# Designing a small binder against TsaE

Picture a leucine on a β-strand, with a helix carrying an isoleucine and acidic side chains close by. That leucine is our landmark on bacterial TsaE, a protein that helps make the tRNA modification threonylcarbamoyladenosine.

Here is the target: MDQSSETRSPQQTVETARAFAASIRPGDVIALSGPLGAGKTLFARGVIAALQGGLDTFQGSPTFALVQEYLTAAFPVYHFDFYRIRNARELFDIGWDEYCSGRAVCIVEWAERFPEVLPGHTRWVTFEITGDELRVIRFSQPGQRGL

And here is our starting binder, 77 residues long: MRFEKIMTLNIKGTKIKVELIDDDSVQVTFGKDKKEILKIKDGEVEFSVKGYRIRVDISRLNGNIVRDRREVFRDDE

Structure prediction before any mutation:
């Protein structure tokens, strides 16, 4: 049973991310799927800002980092971008299995590139572009692969 | 002498430990024995291991580490 939100602006994507963040628990893996420019990075930043107590320090600039760690009061948050990963071995080379095996929260862009590395409790968030600033964001149940 | 541990990570099987040793310097331990002392520049230290570049953001407020962000990049210069 999936839920969805329509967003009409980047600001609404951030608001949707903040609402979603309220349901995040230690150990969650959040898989973001969708085409380039669909709002995955903006959503990820919105979630991280909410977990850090609403501090919106959005950088705006693209980064080439394979993984970034953010500290919150309760748990570390790891932001991965699988688009830049060359193969599943590279994920393990940089410590994927250690990052997502405890209380940490992992937010994974382009997660559909390596679904085999994701745990069964992965929460999928799927993005569609439906117009210039129009998006549909779908939230799947735990253990279900999002489309 | 005890050092304040900032972080640990694994890169390609090499365990890395970063410890604050004074106000301006960290010690980075690679595996069991290899150690380097790095100056903190503009709140950052940066080092490479096995083809990856690691950047660690470090700052202090009231004697505590406040910004302990870590990023991992390919060393693709």
């Amino acid at each position: 049973m999936d839920q969805s939100s329509e967003t009409r602006s980047p600001q609404q994507t951030v608001e949707t991310a903040r609402a979603f963040a309220a349901s995040i628990r230690p150990g969650d893996v959040i898989a973001l799927s969708g085409p380039l420019g669909a709002g995955k990075t903006l959503f990820a930043r919105g979630v991280i800002a909410a977990l850090q107590g609403g501090l919106d320090t959005f950088q705006g600039s693209p980064t080439f980092a394979l993984v970034q760690e953010y500290l919150t009061a309760a748990f570390p948050v790891y932001h991965f971008d699988f688009y830049r990963i060359r193969n599943a071995r590279e994920l393990f080379d940089i410590g994927w299995d250690e990052y997502c095996s405890g209380r940490a929260v992992c937010i994974v862009e382009w997660a559909e590139r390596f679904p085999e590395v994701l745990p069964g409790h992965t929460r999928w968030v799927t993005f569609e572009i439906t117009g210039d600033e129009l998006r549909v964001i779908r939230f799947s149940q735990p253990g279900q692969r999002g489309l | 002498m005890r050092f304040e541990k900032i972080m640990t990570l694994n890169i390609k099987g090499t365990k890395i430990k970063v410890e604050l040793i004074d106000d301006d310097s960290v010690q980075v331990t690679f595996g069991k024995d290899k150690k380097e002392i790095l100056k903190i520049k503009d709140g950052e230290v940066e080092f490479s291991v096995k083809g990856y570049r690691i950047r660690v953001d470090i700052s202090r407020l009231n004697g505590n580490i406040v910004r302990d962000r870590r990023e991992v990049f390919r060393d693709d210069e």

Every structure and binding outcome you will meet is computed rather than measured. Each round mutates the binder and compares the result with the running best.

## Around the target's Leu66 and Glu90

In round one, the predicted effect of p.Tyr52Ala on binding is strongly negative. The binder's Tyr52 lies against the target's Leu66, Glu90 and Ile94 and hydrogen-bonds to Glu90. Alanine yields no reliable complex, presumably because a methyl group cannot cover that surface.

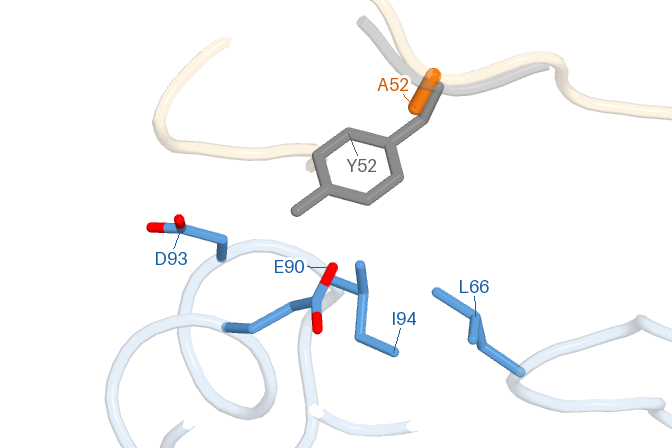
Here p.Tyr52Ala is overlaid on the earlier pose, with the old side chain gray, the new one orange, and target Leu66, Glu90, Asp93 and Ile94 blue. In every panel, a dashed line is a polar contact in that particular model; the discussion ignores those that don't recur across predictions.

Next, p.Tyr52Ile greatly weakens predicted binding. Again there is no trustworthy pose. Isoleucine is hydrophobic but short and branched, so the site may want a ring's reach and flat face.

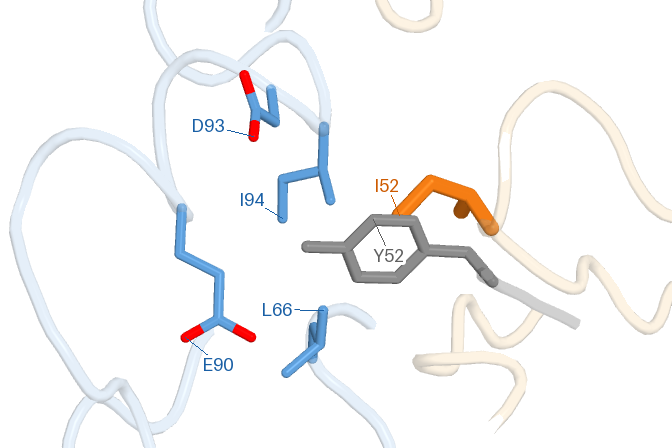
We see p.Tyr52Ile beside target Leu66, Glu90, Asp93 and Ile94.

Introducing p.Arg74Tyr is expected to lower binding. Arg74, on the binder's seventh strand, forms a salt bridge with the target's Glu90, hydrogen-bonds to Arg84's backbone and rests against Arg86 despite their like charges. Tyrosine cannot supply that salt bridge, and its complex is uncertain.

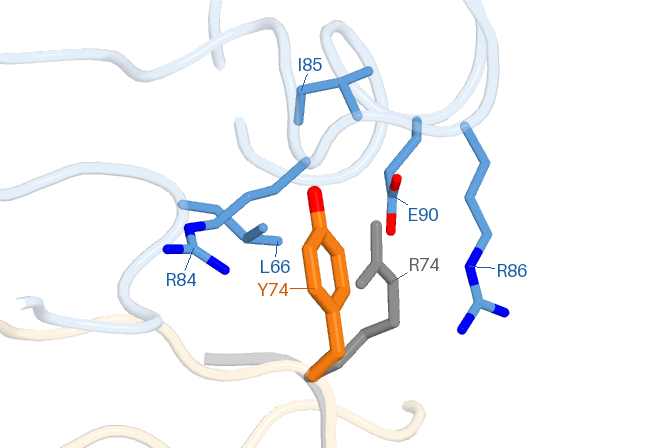
The earlier pose carries p.Arg74Tyr near target Arg84, Arg86 and Glu90.

## Along the binder's strands

The modelled effect of p.Ile11Ala + p.Arg69Ile is strongly negative. Originally, the binder's Ile11 touches the target's Ile94, and its Arg69 touches the target's Tyr70. The variant has no dependable pose, and we cannot apportion the blame.

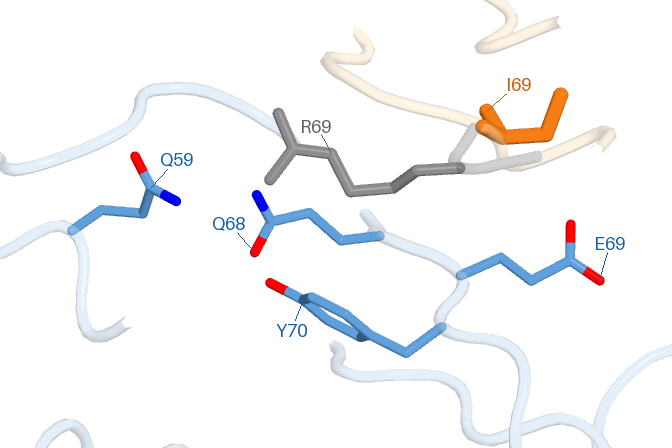
This overlay on the earlier pose shows p.Arg69Ile near target Gln68, Glu69 and Tyr70.

In round five, p.Arg74Asn sharply weakens predicted binding, again without a credible complex. Like tyrosine, asparagine can hydrogen-bond but is uncharged, suggesting that arginine's charge and long reach toward the target's Glu90 matter.

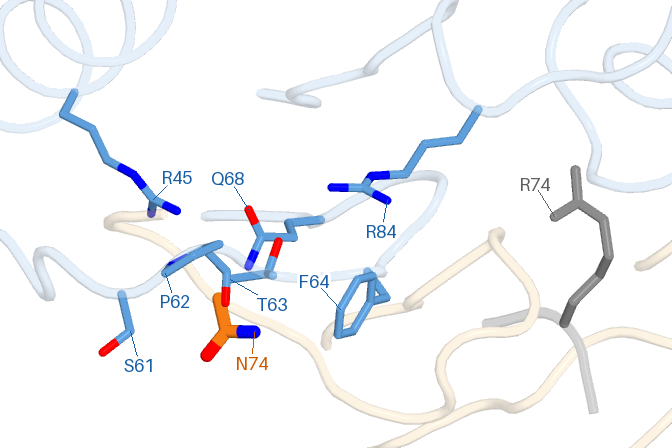
Laid onto the earlier pose, p.Arg74Asn appears with target Thr63, Phe64 and Arg84.

Introducing p.Phe73Tyr should leave predicted binding about intact. Either ring lies against the target's Phe64 and Ala65, and the hydroxyl finds no partner. The starting design remains the running best.

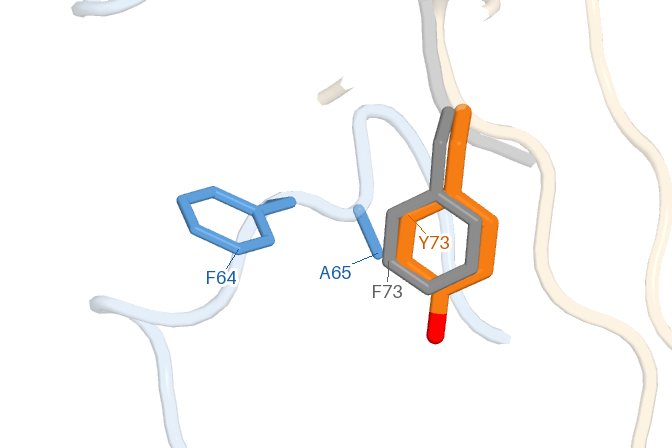
Here is p.Phe73Tyr against target Phe64 and Ala65.

## The target's acidic helical face

The computed effect of p.Asn10Arg + p.Asp57Gln is positive. At binder position 10, a hydrogen bond to the target's Glu98 becomes a salt bridge, while position 57 has no steady contact either way. Both mutations make the binder less negative, which may suit this acidic face. We carry both forward.

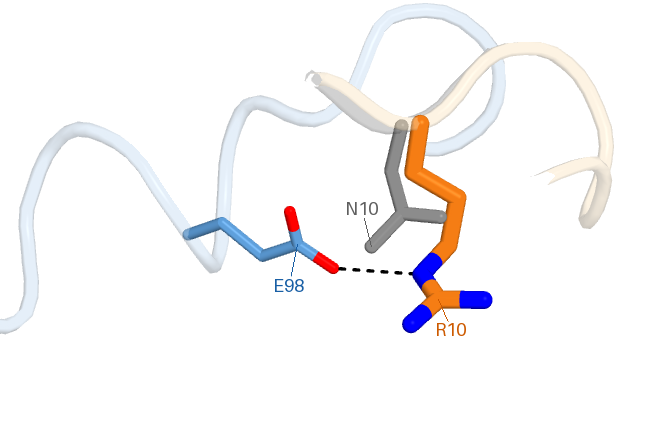
This view shows p.Asn10Arg with target Glu98.

Now p.Tyr52Phe + p.Asp68Met greatly strengthens predicted binding. The binder's Phe52 gives up the hydrogen bond to Glu90 but stays against the target's Leu66, Glu90 and Ile94, adding Asp93. The ring, then, seems more important than the hydroxyl. Binder Met68, like the aspartate, only grazes the target's Glu69 and Leu71, while binder Arg70 gains hydrogen bonds to the target's Tyr99 and Glu69 backbone. The pair shares the credit and enters the running best.

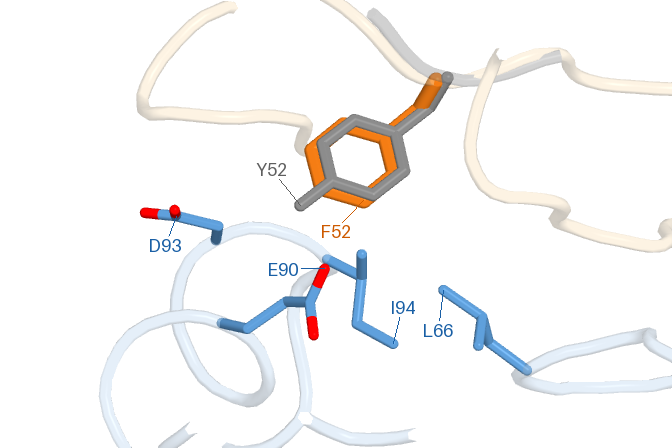
We see p.Tyr52Phe among target Leu66, Glu90, Asp93 and Ile94.

Introducing p.Arg10Met + p.Glu71Val is predicted to leave binding roughly intact. Binder Met10 still touches the target's Glu98 but loses arginine's salt bridges to Asp97 and Glu98. Binder Val71 touches the target's Gln68 without the hydrogen bond. These polar links look dispensable in this combination, though we keep neither mutation.

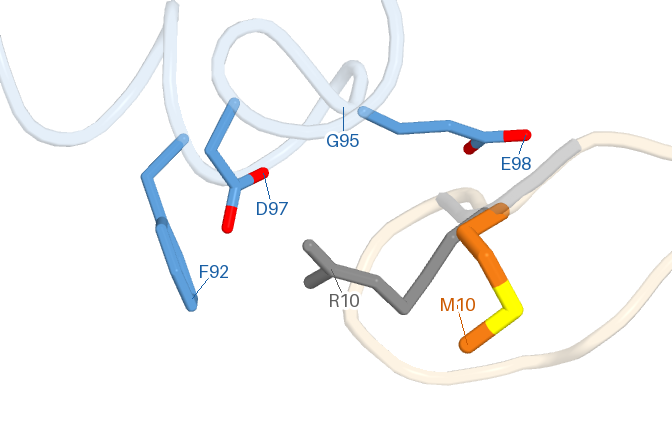
Here p.Arg10Met sits near target Asp97 and Glu98.

The predicted effect of p.Lys12Asn + p.Arg67Lys is negative. Binder residue 12 keeps its backbone hydrogen bond with the target's Asp93, and residue 67 still touches the target's Leu71. Losing a positive charge near Asp93 might hurt, but the contacts offer no explanation.

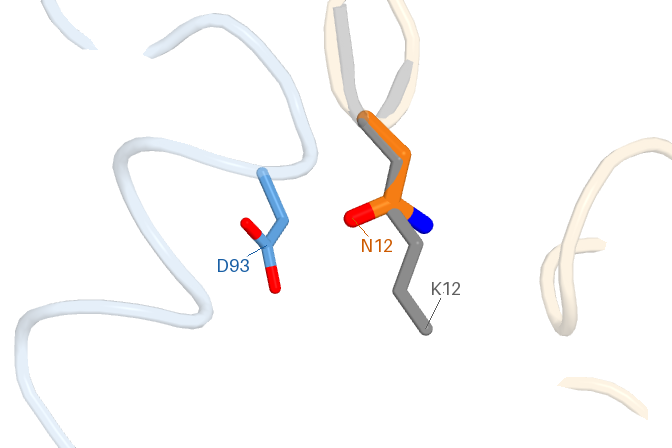
This close-up shows p.Lys12Asn beside target Asp93.

## The target's strand and its surroundings

In round eleven, p.Arg67Asn strengthens modelled binding. The binder's Asn67 touches the target's Leu71, as arginine does, and binder Arg70 regains close contact with the target's Glu69. A shorter, neutral side chain may let the strands settle together. This becomes the running best.

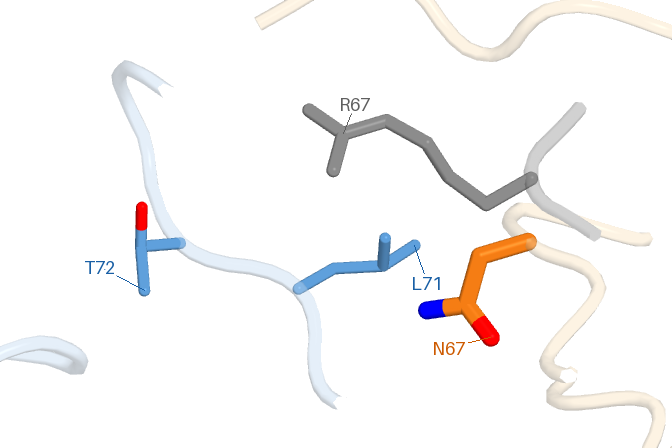
We see p.Arg67Asn near target Leu71 and Thr72.

Introducing p.Glu77Asp is expected to leave binding essentially intact. The binder's last residue merely brushes the target's Arg86, and the shorter aspartate has no steady contact, so little seems at stake. We keep glutamate.

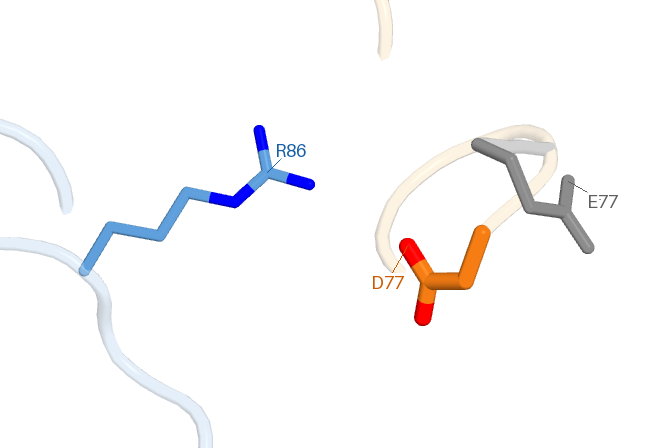
Here is p.Glu77Asp with target Arg86.

The computed effect of p.Asp23Glu + p.Arg70Lys is negative. Binder position 23 has no steady target contact with either residue. Binder Lys70 keeps the backbone pairing and salt bridge with the target's Glu69, but loses a further hydrogen bond involving backbone there, the Tyr78 contact and the hydrogen bond to Tyr99. Arginine's broad guanidinium group probably offers more than charge.

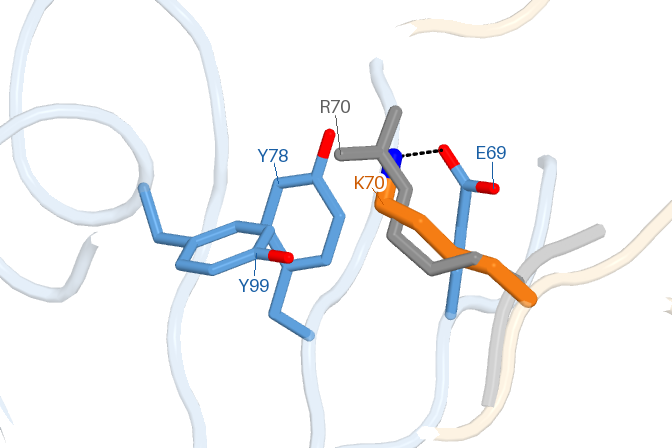
This view places p.Arg70Lys among target Glu69, Tyr78 and Tyr99.

Next, p.Lys12Arg + p.Arg69Leu greatly weakens predicted binding. Binder Arg12 adds a salt bridge to the target's Asp93, but binder Leu69 exchanges the target's Glu69 and Leu71 for Gln68 and Tyr70. Its neighbors Asn67 and Arg70 lose contacts too, so disruption along the strand may outweigh the new bridge.

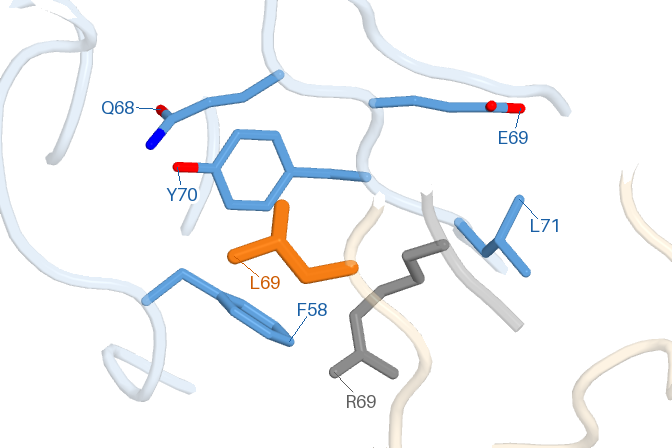
We see p.Arg69Leu along target Gln68, Glu69, Tyr70 and Leu71.

Introducing p.Glu19Tyr + p.Arg70Lys is predicted to lower binding substantially. Binder position 19 makes no steady target contact before or after. Binder Lys70 now keeps the hydrogen bond to the target's Tyr99 but again misses Tyr78, and the binder's Asn67 and Arg69 leave the target's Leu71. Lysine is a recurring suspect, although Tyr19 could disturb the binder itself.

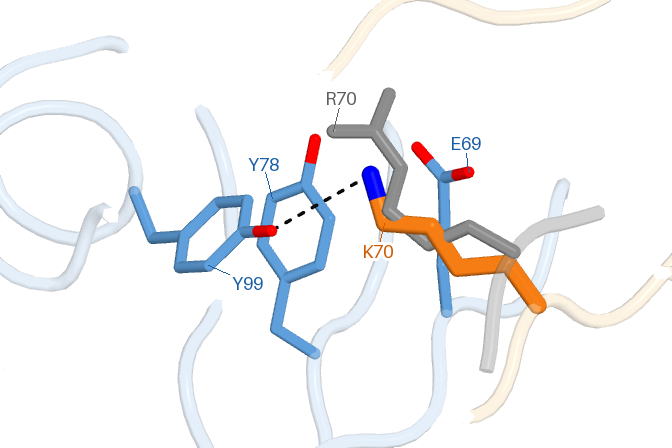
Here p.Arg70Lys appears with target Glu69, Tyr78 and Tyr99.

The modelled effect of p.Arg69Leu alone is strongly negative. Leucine trades the target's Glu69 and Leu71 for Tyr70, and binder Asn67 also loses Leu71. This mutation is therefore enough to cause a drop like that of round fourteen, perhaps by unsettling this end of the strand.

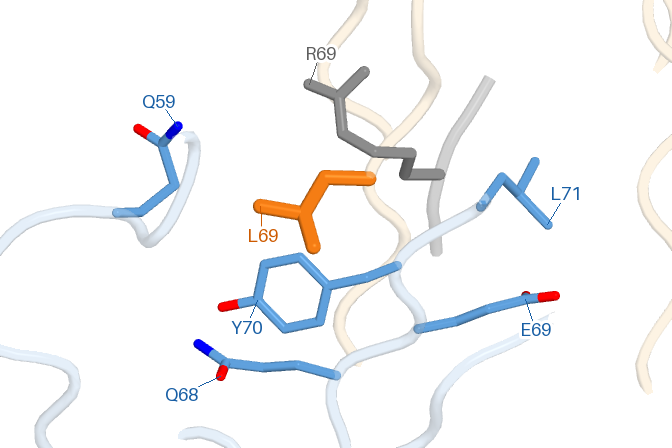
This close-up shows p.Arg69Leu near target Glu69, Tyr70 and Leu71.

In round seventeen, p.Arg69Trp + p.Arg70Gln sharply weakens predicted binding. Binder Trp69 preserves contact with the target's Glu69 and Leu71. Binder Gln70 keeps its hydrogen bonds but loses the salt bridge to Glu69 and the Tyr78 contact. Removing both positive charges beside that glutamate plausibly hurts, though we cannot separate the mutations.

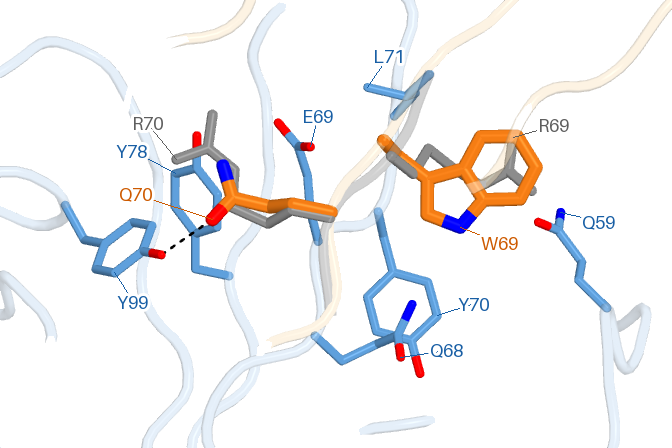
We see p.Arg69Trp + p.Arg70Gln near target Glu69, Leu71, Tyr78 and Tyr99.

## What the target wants

The overall best comes from round eleven and carries p.Asn10Arg + p.Tyr52Phe + p.Asp57Gln + p.Arg67Asn + p.Asp68Met. Its interface is confidently modelled, and its predicted binding is far better than the starting design's.

Here is its sequence: MRFEKIMTLRIKGTKIKVELIDDDSVQVTFGKDKKEILKIKDGEVEFSVKGFRIRVQISRLNGNIVNMRREVFRDDE

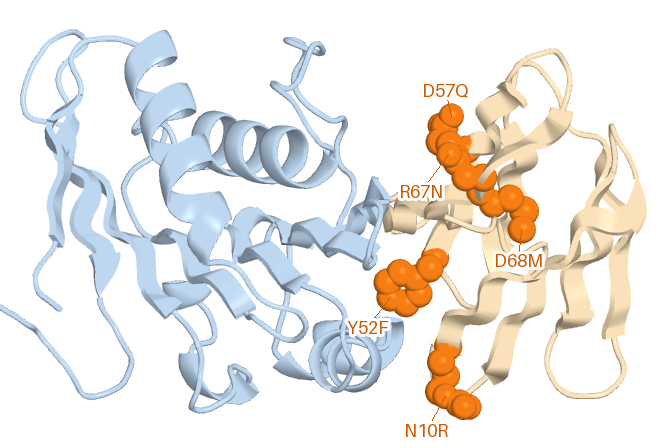
The final complex shows the target in pale blue, the binder in pale orange, and side chains that differ from the start as orange spheres.

The predictions favor a binder strand that pairs, through Arg70 and Val72, with the backbone of the target's Leu66, Val67 and Glu69. They favor an aromatic ring at binder position 52, over the target's Leu66 and Ile94, with phenylalanine in the best design. Binder Ile11 adds hydrophobic contact there, and position 73 accepts phenylalanine or tyrosine against the target's Phe64.

Around that core, they favor binder arginines: at 74 toward the target's Glu90, at 69 against its Glu69 and Leu71, and, less cleanly isolated, at 70 among its Glu69, Tyr78 and Tyr99. Binder position 67 does better with asparagine than arginine, while 10, 71 and 77 appear more forgiving.

They argue against alanine or isoleucine at binder position 52, neutral replacements at 74 and leucine at 69, and they give no reason to trust lysine as a stand-in for arginine at 70.